Minibinder design against the Bradyrhizobium nucleoside diphosphate kinase regulator

The starting design is a helical minibinder of 93 residues that rests on its target, the nucleoside diphosphate kinase regulator of Bradyrhizobium, mainly through helices 3 and 4.

Target sequence: MHRDRTAEKRPPIAIDANHFAKLSALSLLTRGPIMEVCEYLREELDRAHVLPAETLRPDIVSLGSQVEFREEQTGTVQEIILVYPLDADITRRRVSVLTPVGAALLGLSVNQTISFHTRTGEKRELTVLKVRRAV

Starting design: GEKEEIKEFFEKLEEFIDNFSSFDPELKDALKKMIREEAKNFKDKLETYKRIKEEALEILKELGKEDLKEDVFIIIHEAALAALNPDFYFFSQ

In silico complex, binder last:
């Protein structure tokens, strides 16, 4: 996962305080295939605004959120549920926050776009269209 | 095709197991043995993914290592994304 956060700076993400400690612990995992995702997540968490759940706007992507987003290069719309790794299930579109797409979506709000470059240099852009928060 | 994706999934998963420093040799050997048995019972890629998760959980329970469930699920999910849907963008093809 190539990070492209410096090309289009955006404000720090807002993170549900109930999730911050576990997300921080996950971001410190520097082993095997997830190291780049964890480094990205750590950088975002280091600059995040940590807010009580009741003050977090409902259109901000958090753990448990059902997220509809568009990949701008193809125009294709996808819907996923953002989850912790234990709840990941590719057959039910349950996407771990410890994946490139999951980490990129965390903390975005409706109409925000995140971009990054793939390993082959291709720019990928995701725009959040709709968020439904979990209970 | 799908057979090659499943083969790559097994190969990636064994590679990730070997490189995961928090797993002791007993766990590594048990997981790899289970993967090789699943390779003999080839099915579609999503069913294989489900069975690997279920079997891995049973191995952790049998060895008294249930505290490693999250780590095991992380590497299974990463192997699946690397081999079964590398762009992650579509699982419903």
């Amino acid at each position: 996962m190539h990070r492209d956060r410096t090309a289009e700076k955006r404000p720090p993400i807002a993170i549900d305080a109930n999730h911050f400690a576990k997300l921080s612990a996950l971001s410190l995992l520097t082993r095997g295939p997830i190291m780049e995702v964890c480094e990205y997540l750590r950088e975002e968490l280091d600059r995040a605004h940590v807010l009580p759940a009741e003050t977090l706007r409902p259109d901000i992507v958090s753990l448990g959120s059902q997220v509809e987003f568009r990949e701008e290069q193809t125009g294709t719309v996808q819907e996923i549920i953002l989850v912790y790794p234990l709840d990941a299930d590719i057959t039910r579109r349950r996407v771990s926050v410890l994946t490139p797409v999951g980490a990129a979506l965390l903390g975005l709000s409706v109409n925000q776009t995140i971009s990054f470059h793939t390993r082959t240099g291709e720019k990928r852009e995701l725009t959040v269209l709709k968020v439904r928060r979990a209970v | 095709g799908e057979k090659e994706e499943i083969k790559e999934f097994f190969e990636k998963l064994e590679e990730f197991i070997d490189n995961f420093s928090s797993f002791d040799p007993e766990l590594k050997d048990a997981l790899k043995k289970m993967i090789r048995e699943e390779a003999k019972n080839f099915k579609d890629k999503l069913e294989t993914y489900k069975r690997i998760k279920e079997e891995a959980l049973e191995i952790l329970k049998e060895l008294g290592k249930e505290d490693l469930k999250e780590d095991v699920f992380i590497i299974i999910h990463e192997a699946a994304l690397a081999a079964l849907n590398p762009d992650f963008y579509f699982f419903s093809q």

Binder helix 4 lies across target I34, P85, L86 and S96 to T99, while helix 3 covers the target loop from A88 to T91. Binder F16 and F20 touch target P33 and R31, and F88, in the binder's tail, meets target V95 and V101. All structures and binding effects here are computed predictions, not measurements. Each mutant carries one or two swaps and is compared with the template, the best design up to that point.

1. E78N is expected to enhance affinity greatly. In helix 4, the glutamate only leans on target I34. Asparagine keeps that contact, adds target T99 and hydrogen bonds to the backbone of target L98. A short, neutral amide probably suits this partly greasy spot because it can pair with the backbone without burying a charge. This mutant becomes the template.

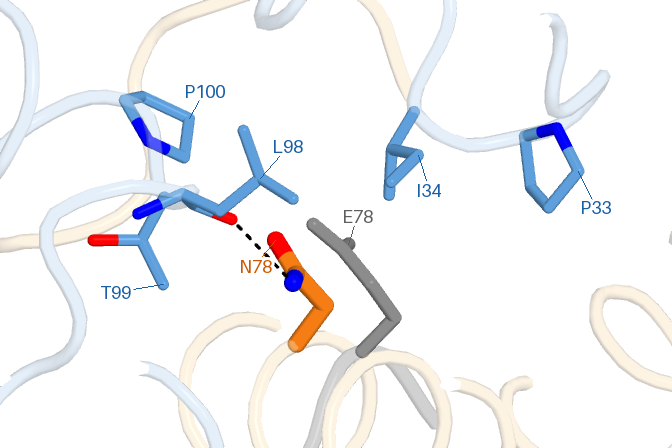
E78N near target I34, L98 and T99, with the old side chain in gray, the new one in orange and target residues in blue. The close-ups each come from a single predicted structure, whose polar contacts are dashed; the text counts only contacts that most of the models share.

2. With N78T/Q93T, the modelled interface deteriorates sharply. Threonine at 78 only grazes target I34 and L98, giving up the hydrogen bond and the contact with T99. Tail position 93 trades a glancing contact with target R119 for equally faint ones with M1 and H2. Losing the asparagine is the likelier cause, though the swaps are not separated.

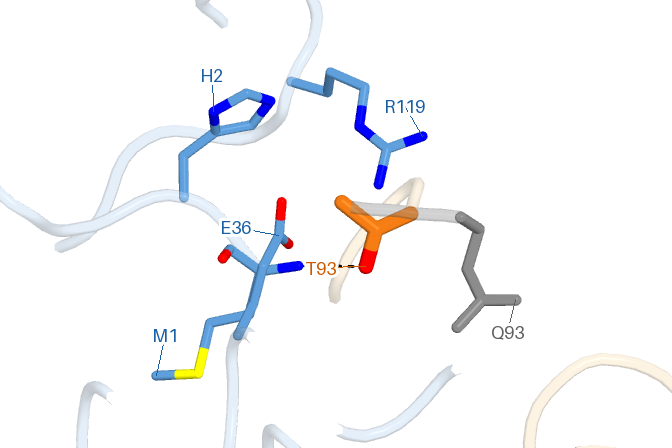
Q93T with target M1, H2, E36 and R119.

3. E70D/F90H is predicted to bind far worse, and no reliable pose emerges. In the template, E70 of helix 4 lies against target L86, and the tail's F90 sits among target P100, V101, A104, F116 and L126. Histidine is a polar occupant for that hydrophobic patch, and aspartate has less reach than glutamate. Either could be responsible.

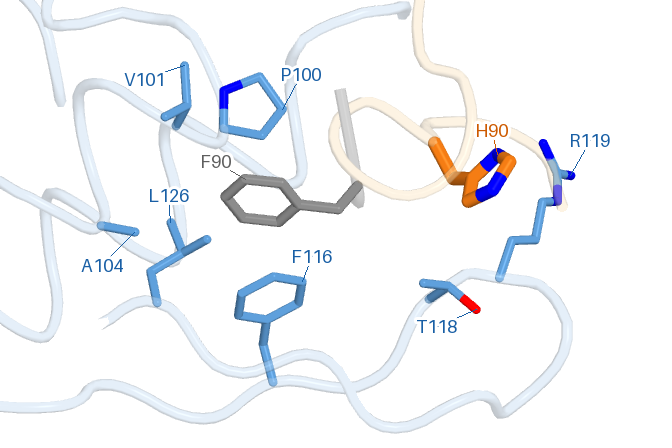
F90H, laid onto the earlier design's pose, with target P100, V101, F116 and L126.

4. Predicted binding is reduced by I75F. Neither side chain at this helix 4 position touches the target consistently, and the only gain is between binder H77 and target I90. The contacts do not explain the result.

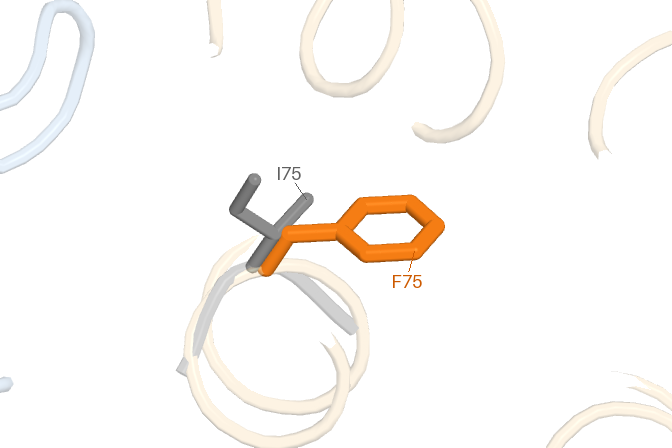
I75F, with no target residue close enough to be drawn.

5. F16Y/L81F is predicted to destabilize the complex. Position 16, in helix 1, still touches target P33. The larger ring at 81, in helix 4, keeps target T99 and reaches V95 and V101 but leaves I90. Binder Y49 also loses its hydrogen bond to the target I90 backbone, and binder K12 comes near the like charge of target R119. These costs may outweigh the new packing.

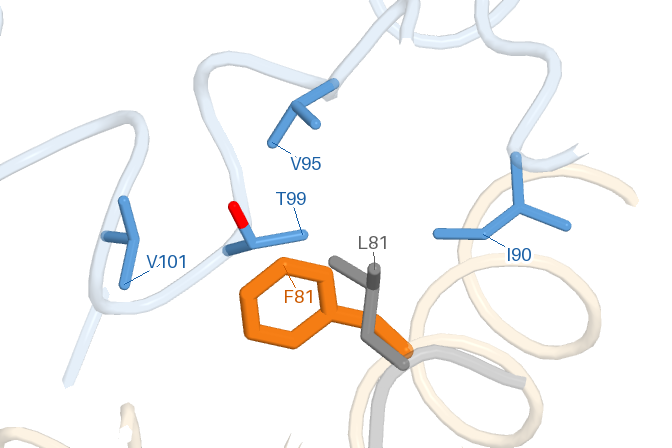
L81F among target I90, V95, T99 and V101.

6. F90W leaves predicted binding essentially unchanged. Tryptophan retains target V101, F116 and L126 while exchanging P100 and A104 for F69 and E71. The patch seems able to hold either large aromatic ring, so the template keeps phenylalanine.

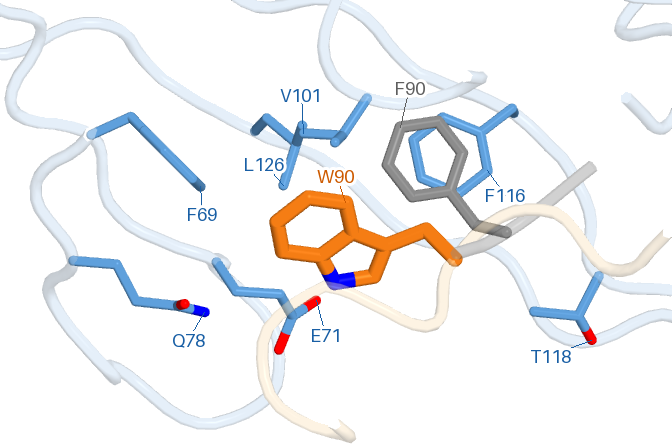
F90W with target F69, E71, V101, F116 and L126.

7. F16I/F73R is expected to reduce affinity severely, leaving the binder without a dependable placement. Two aromatic contacts are replaced at once: binder F16 on target P33, and binder F73 on target L86. A charged arginine is plausibly a poor partner for that leucine, but its share of the loss is unknown.

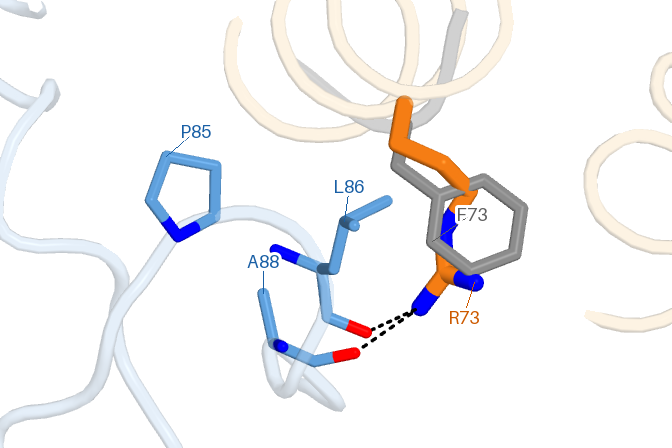
F73R beside target P85, L86 and A88.

8. The modelled interface deteriorates markedly with F20Y/E70F. Loop position 20 keeps target R31 and P33, and the ring at 70 adds target L29 and P85 to L86. In helix 3, however, binder Y49 loses target D89 and its hydrogen bond to I90, and binder K50 loses target T91. Added bulk may shift the binder off that loop.

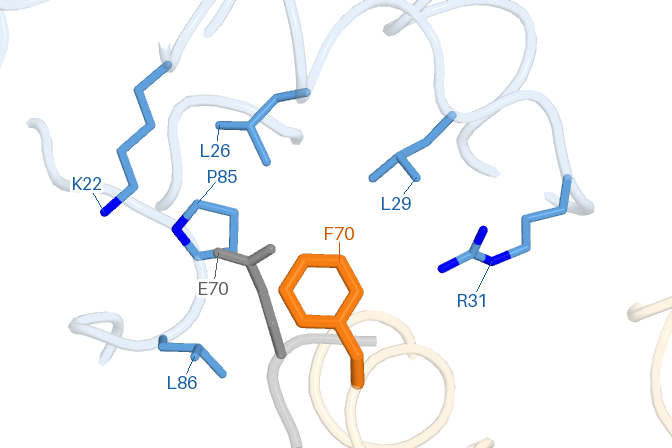
E70F with target L26, L29, P85 and L86.

9. L57V/F88L is predicted to bind better. Position 57, in helix 3, has no lasting target contact before or after. In the tail, F88 touches target F69, Q78 and V101, whereas leucine settles on the strand residues Q78 and I80. The smaller side chain may fit that surface more easily, although an indirect effect of V57 cannot be excluded. Both swaps enter the template.

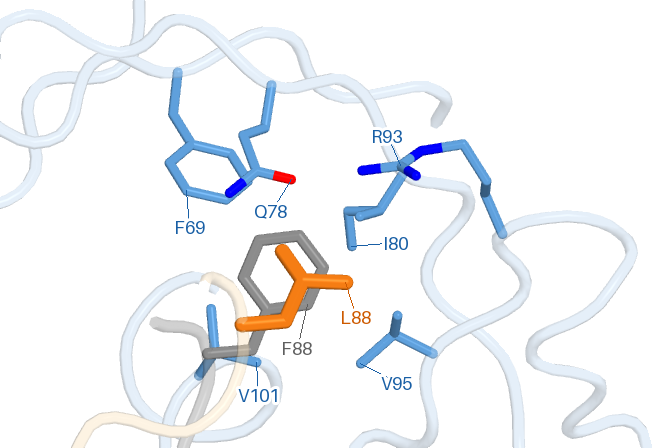
F88L with target F69, Q78, I80 and V101.

10. Predicted binding is about the same with L46E. Leucine and glutamate both lean on target T91 from helix 3, suggesting an edge position where a charge can stay in water. The template retains leucine.

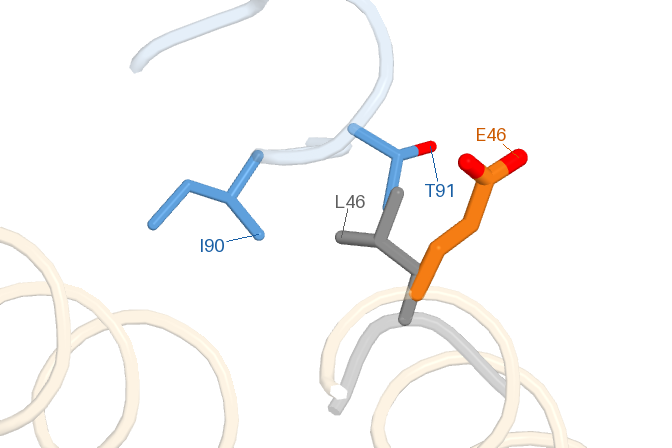
L46E next to target I90 and T91.

11. K69S/H77Q is predicted to destabilize the complex greatly, and no pose can be trusted. Both swaps are in helix 4. In the template, K69 lies along target L86, while H77 touches target A88 and S96 and hydrogen bonds to the S96 backbone. Serine lacks lysine's reach, and glutamine may not reproduce the ring's fit.

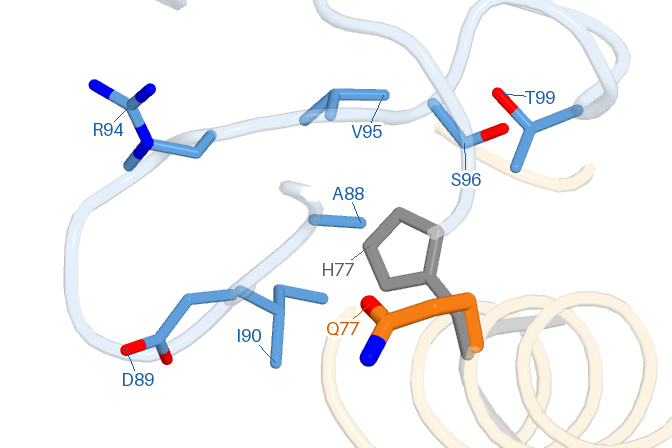
H77Q with target A88, I90 and S96.

12. Y49W is expected to reduce affinity substantially. The helix 3 tyrosine spans target D89, I90 and T91 and hydrogen bonds to the I90 backbone. Tryptophan shifts toward target A88, losing T91 and the bond, and binder A80 parts from target I90. New contacts in the tail do not compensate, which suggests that this loop needs tyrosine's particular shape and hydroxyl.

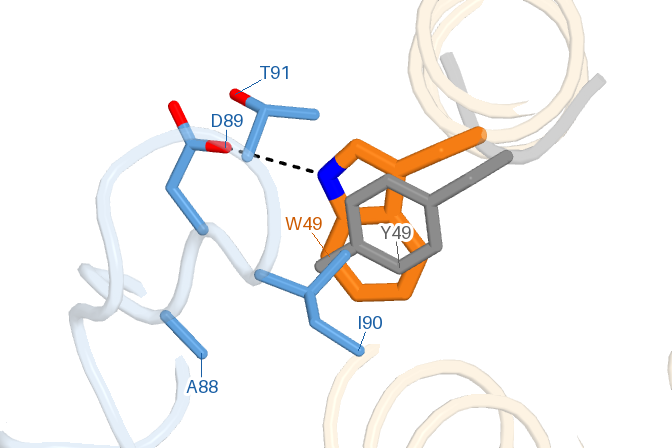
Y49W against target A88, D89, I90 and T91.

13. With S21A/Y49F, predicted binding is reduced. Loop position 21 loses only a faint touch on target T30. Phenylalanine at 49 keeps target I90 but loses D89, T91 and the hydrogen bond. As with tryptophan, the missing hydroxyl is a likely cause, though S21A may contribute.

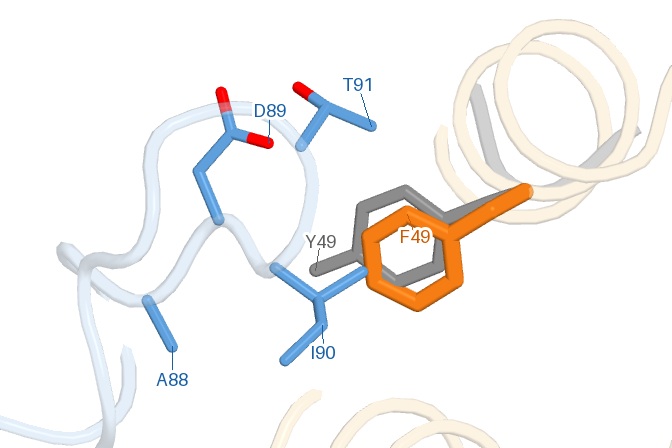
Y49F against target D89, I90 and T91.

14. L46K/D87E makes no appreciable difference to predicted binding. Lysine at 46 touches target T91 just as leucine and glutamate do. In the tail, E87 adds some packing on target Q78 and preserves the hydrogen bond to it, which comes from the binder's backbone and so need not depend on the side chain. Neither swap is kept.

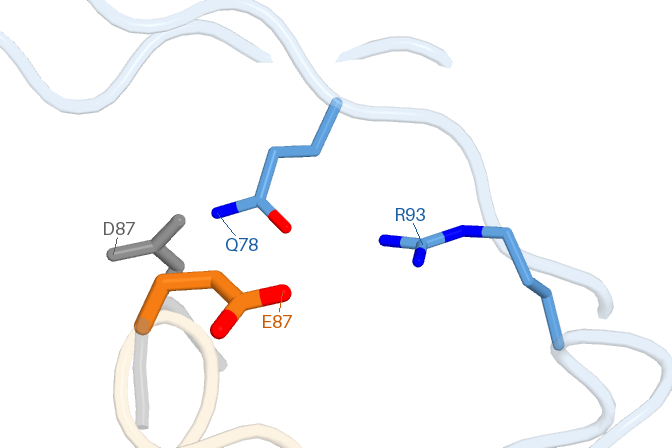
D87E near target Q78 and R93.

15. H77R is predicted to bind much worse, with no convincing pose. This time the histidine that fits against target A88 and S96 is replaced alone. Arginine is longer and charged, and the result, consistent with the glutamine mutant, suggests a site that needs a compact ring able to hydrogen bond.

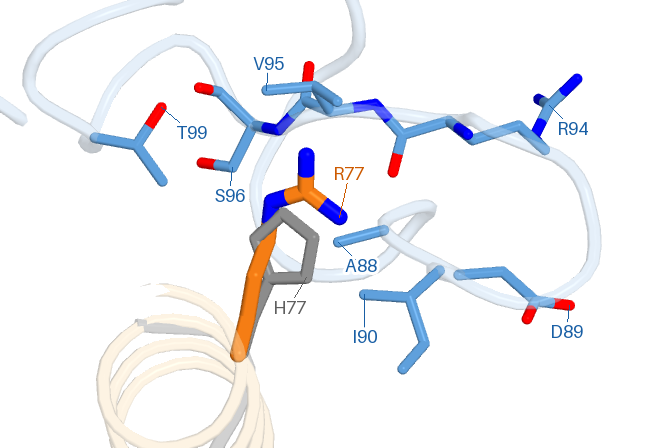
H77R, laid onto the earlier design's pose, with target A88, I90 and S96.

16. The modelled interface improves with S92P. The tail serine has no stable contact, whereas proline nestles against target Y40 and A104. Binder F91 leaves target M1 and F116 and forms a backbone-to-backbone hydrogen bond with target H117. Target R119 gains a salt bridge with binder E8 and a hydrogen bond from the backbone of binder A82. Proline probably both fills a hydrophobic spot and stiffens the tail beside the target strand. This mutant becomes the template.

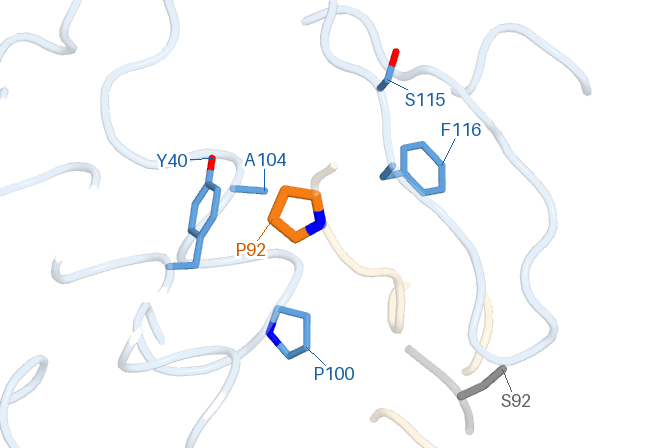
S92P, with the old binder laid onto the new pose, near target Y40, P100 and A104.

17. E70L/F73V is expected to reduce affinity. Both helix 4 positions keep their partners, target P85 and L86 for 70 and L86 for 73. Elsewhere, binder N78 leaves target I34, and the backbone hydrogen bonds from binder A82 and D87 to target R119 and Q78 disappear. Altered packing around target L86 may unsettle the rest of the interface.

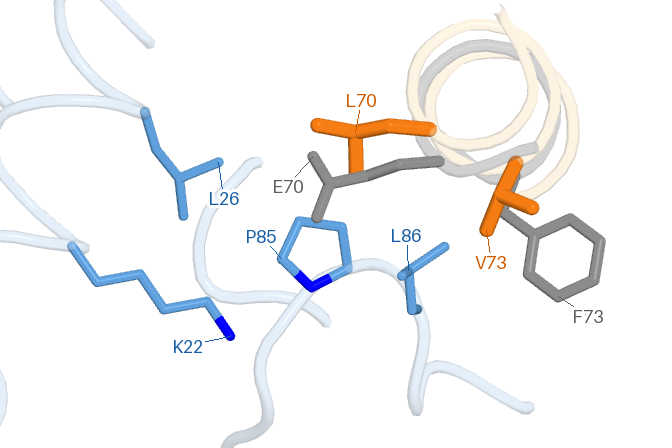
E70L and F73V with target L26, P85 and L86.

The best design overall is mutant 16, which carries L57V/E78N/F88L/S92P. It has a confidently modelled interface and is predicted to bind far better than the starting design.

Final design: GEKEEIKEFFEKLEEFIDNFSSFDPELKDALKKMIREEAKNFKDKLETYKRIKEEAVEILKELGKEDLKEDVFIIIHNAALAALNPDLYFFPQ

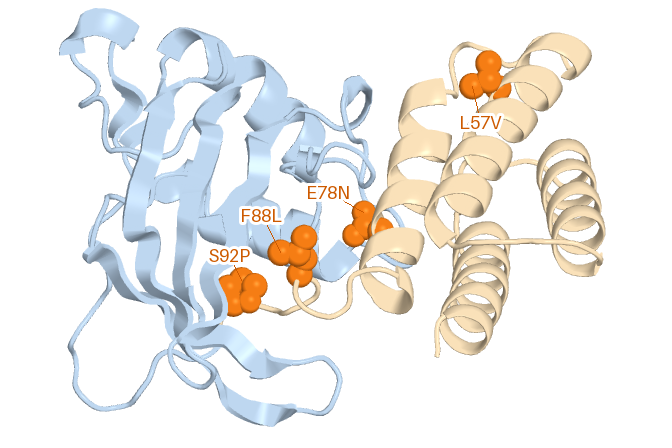
The final complex, with the target in pale blue, the binder in pale orange and the side chains that differ from the start as orange spheres.

The predictions favor a binder that pairs well-fitted side chains with the target's exposed backbone. Three binder residues do this: tyrosine at 49 for target I90, histidine at 77 for target S96, and asparagine at 78 for target L98. In the tail, they favor a large aromatic at 90 against target V101, F116 and L126, proline at 92 against target Y40 and A104, and leucine at 88, whose benefit appears only together with V57. Position 46 accepts leucine or either charge.

Binder K69, E70 and F73 around target L86 are best retained, as are F16, F20 and L81, although this evidence comes entirely from double mutants. The predictions argue against replacing Y49 or H77, against phenylalanine at 75, and against adding bulk merely to touch more of the target, especially where it costs a backbone hydrogen bond.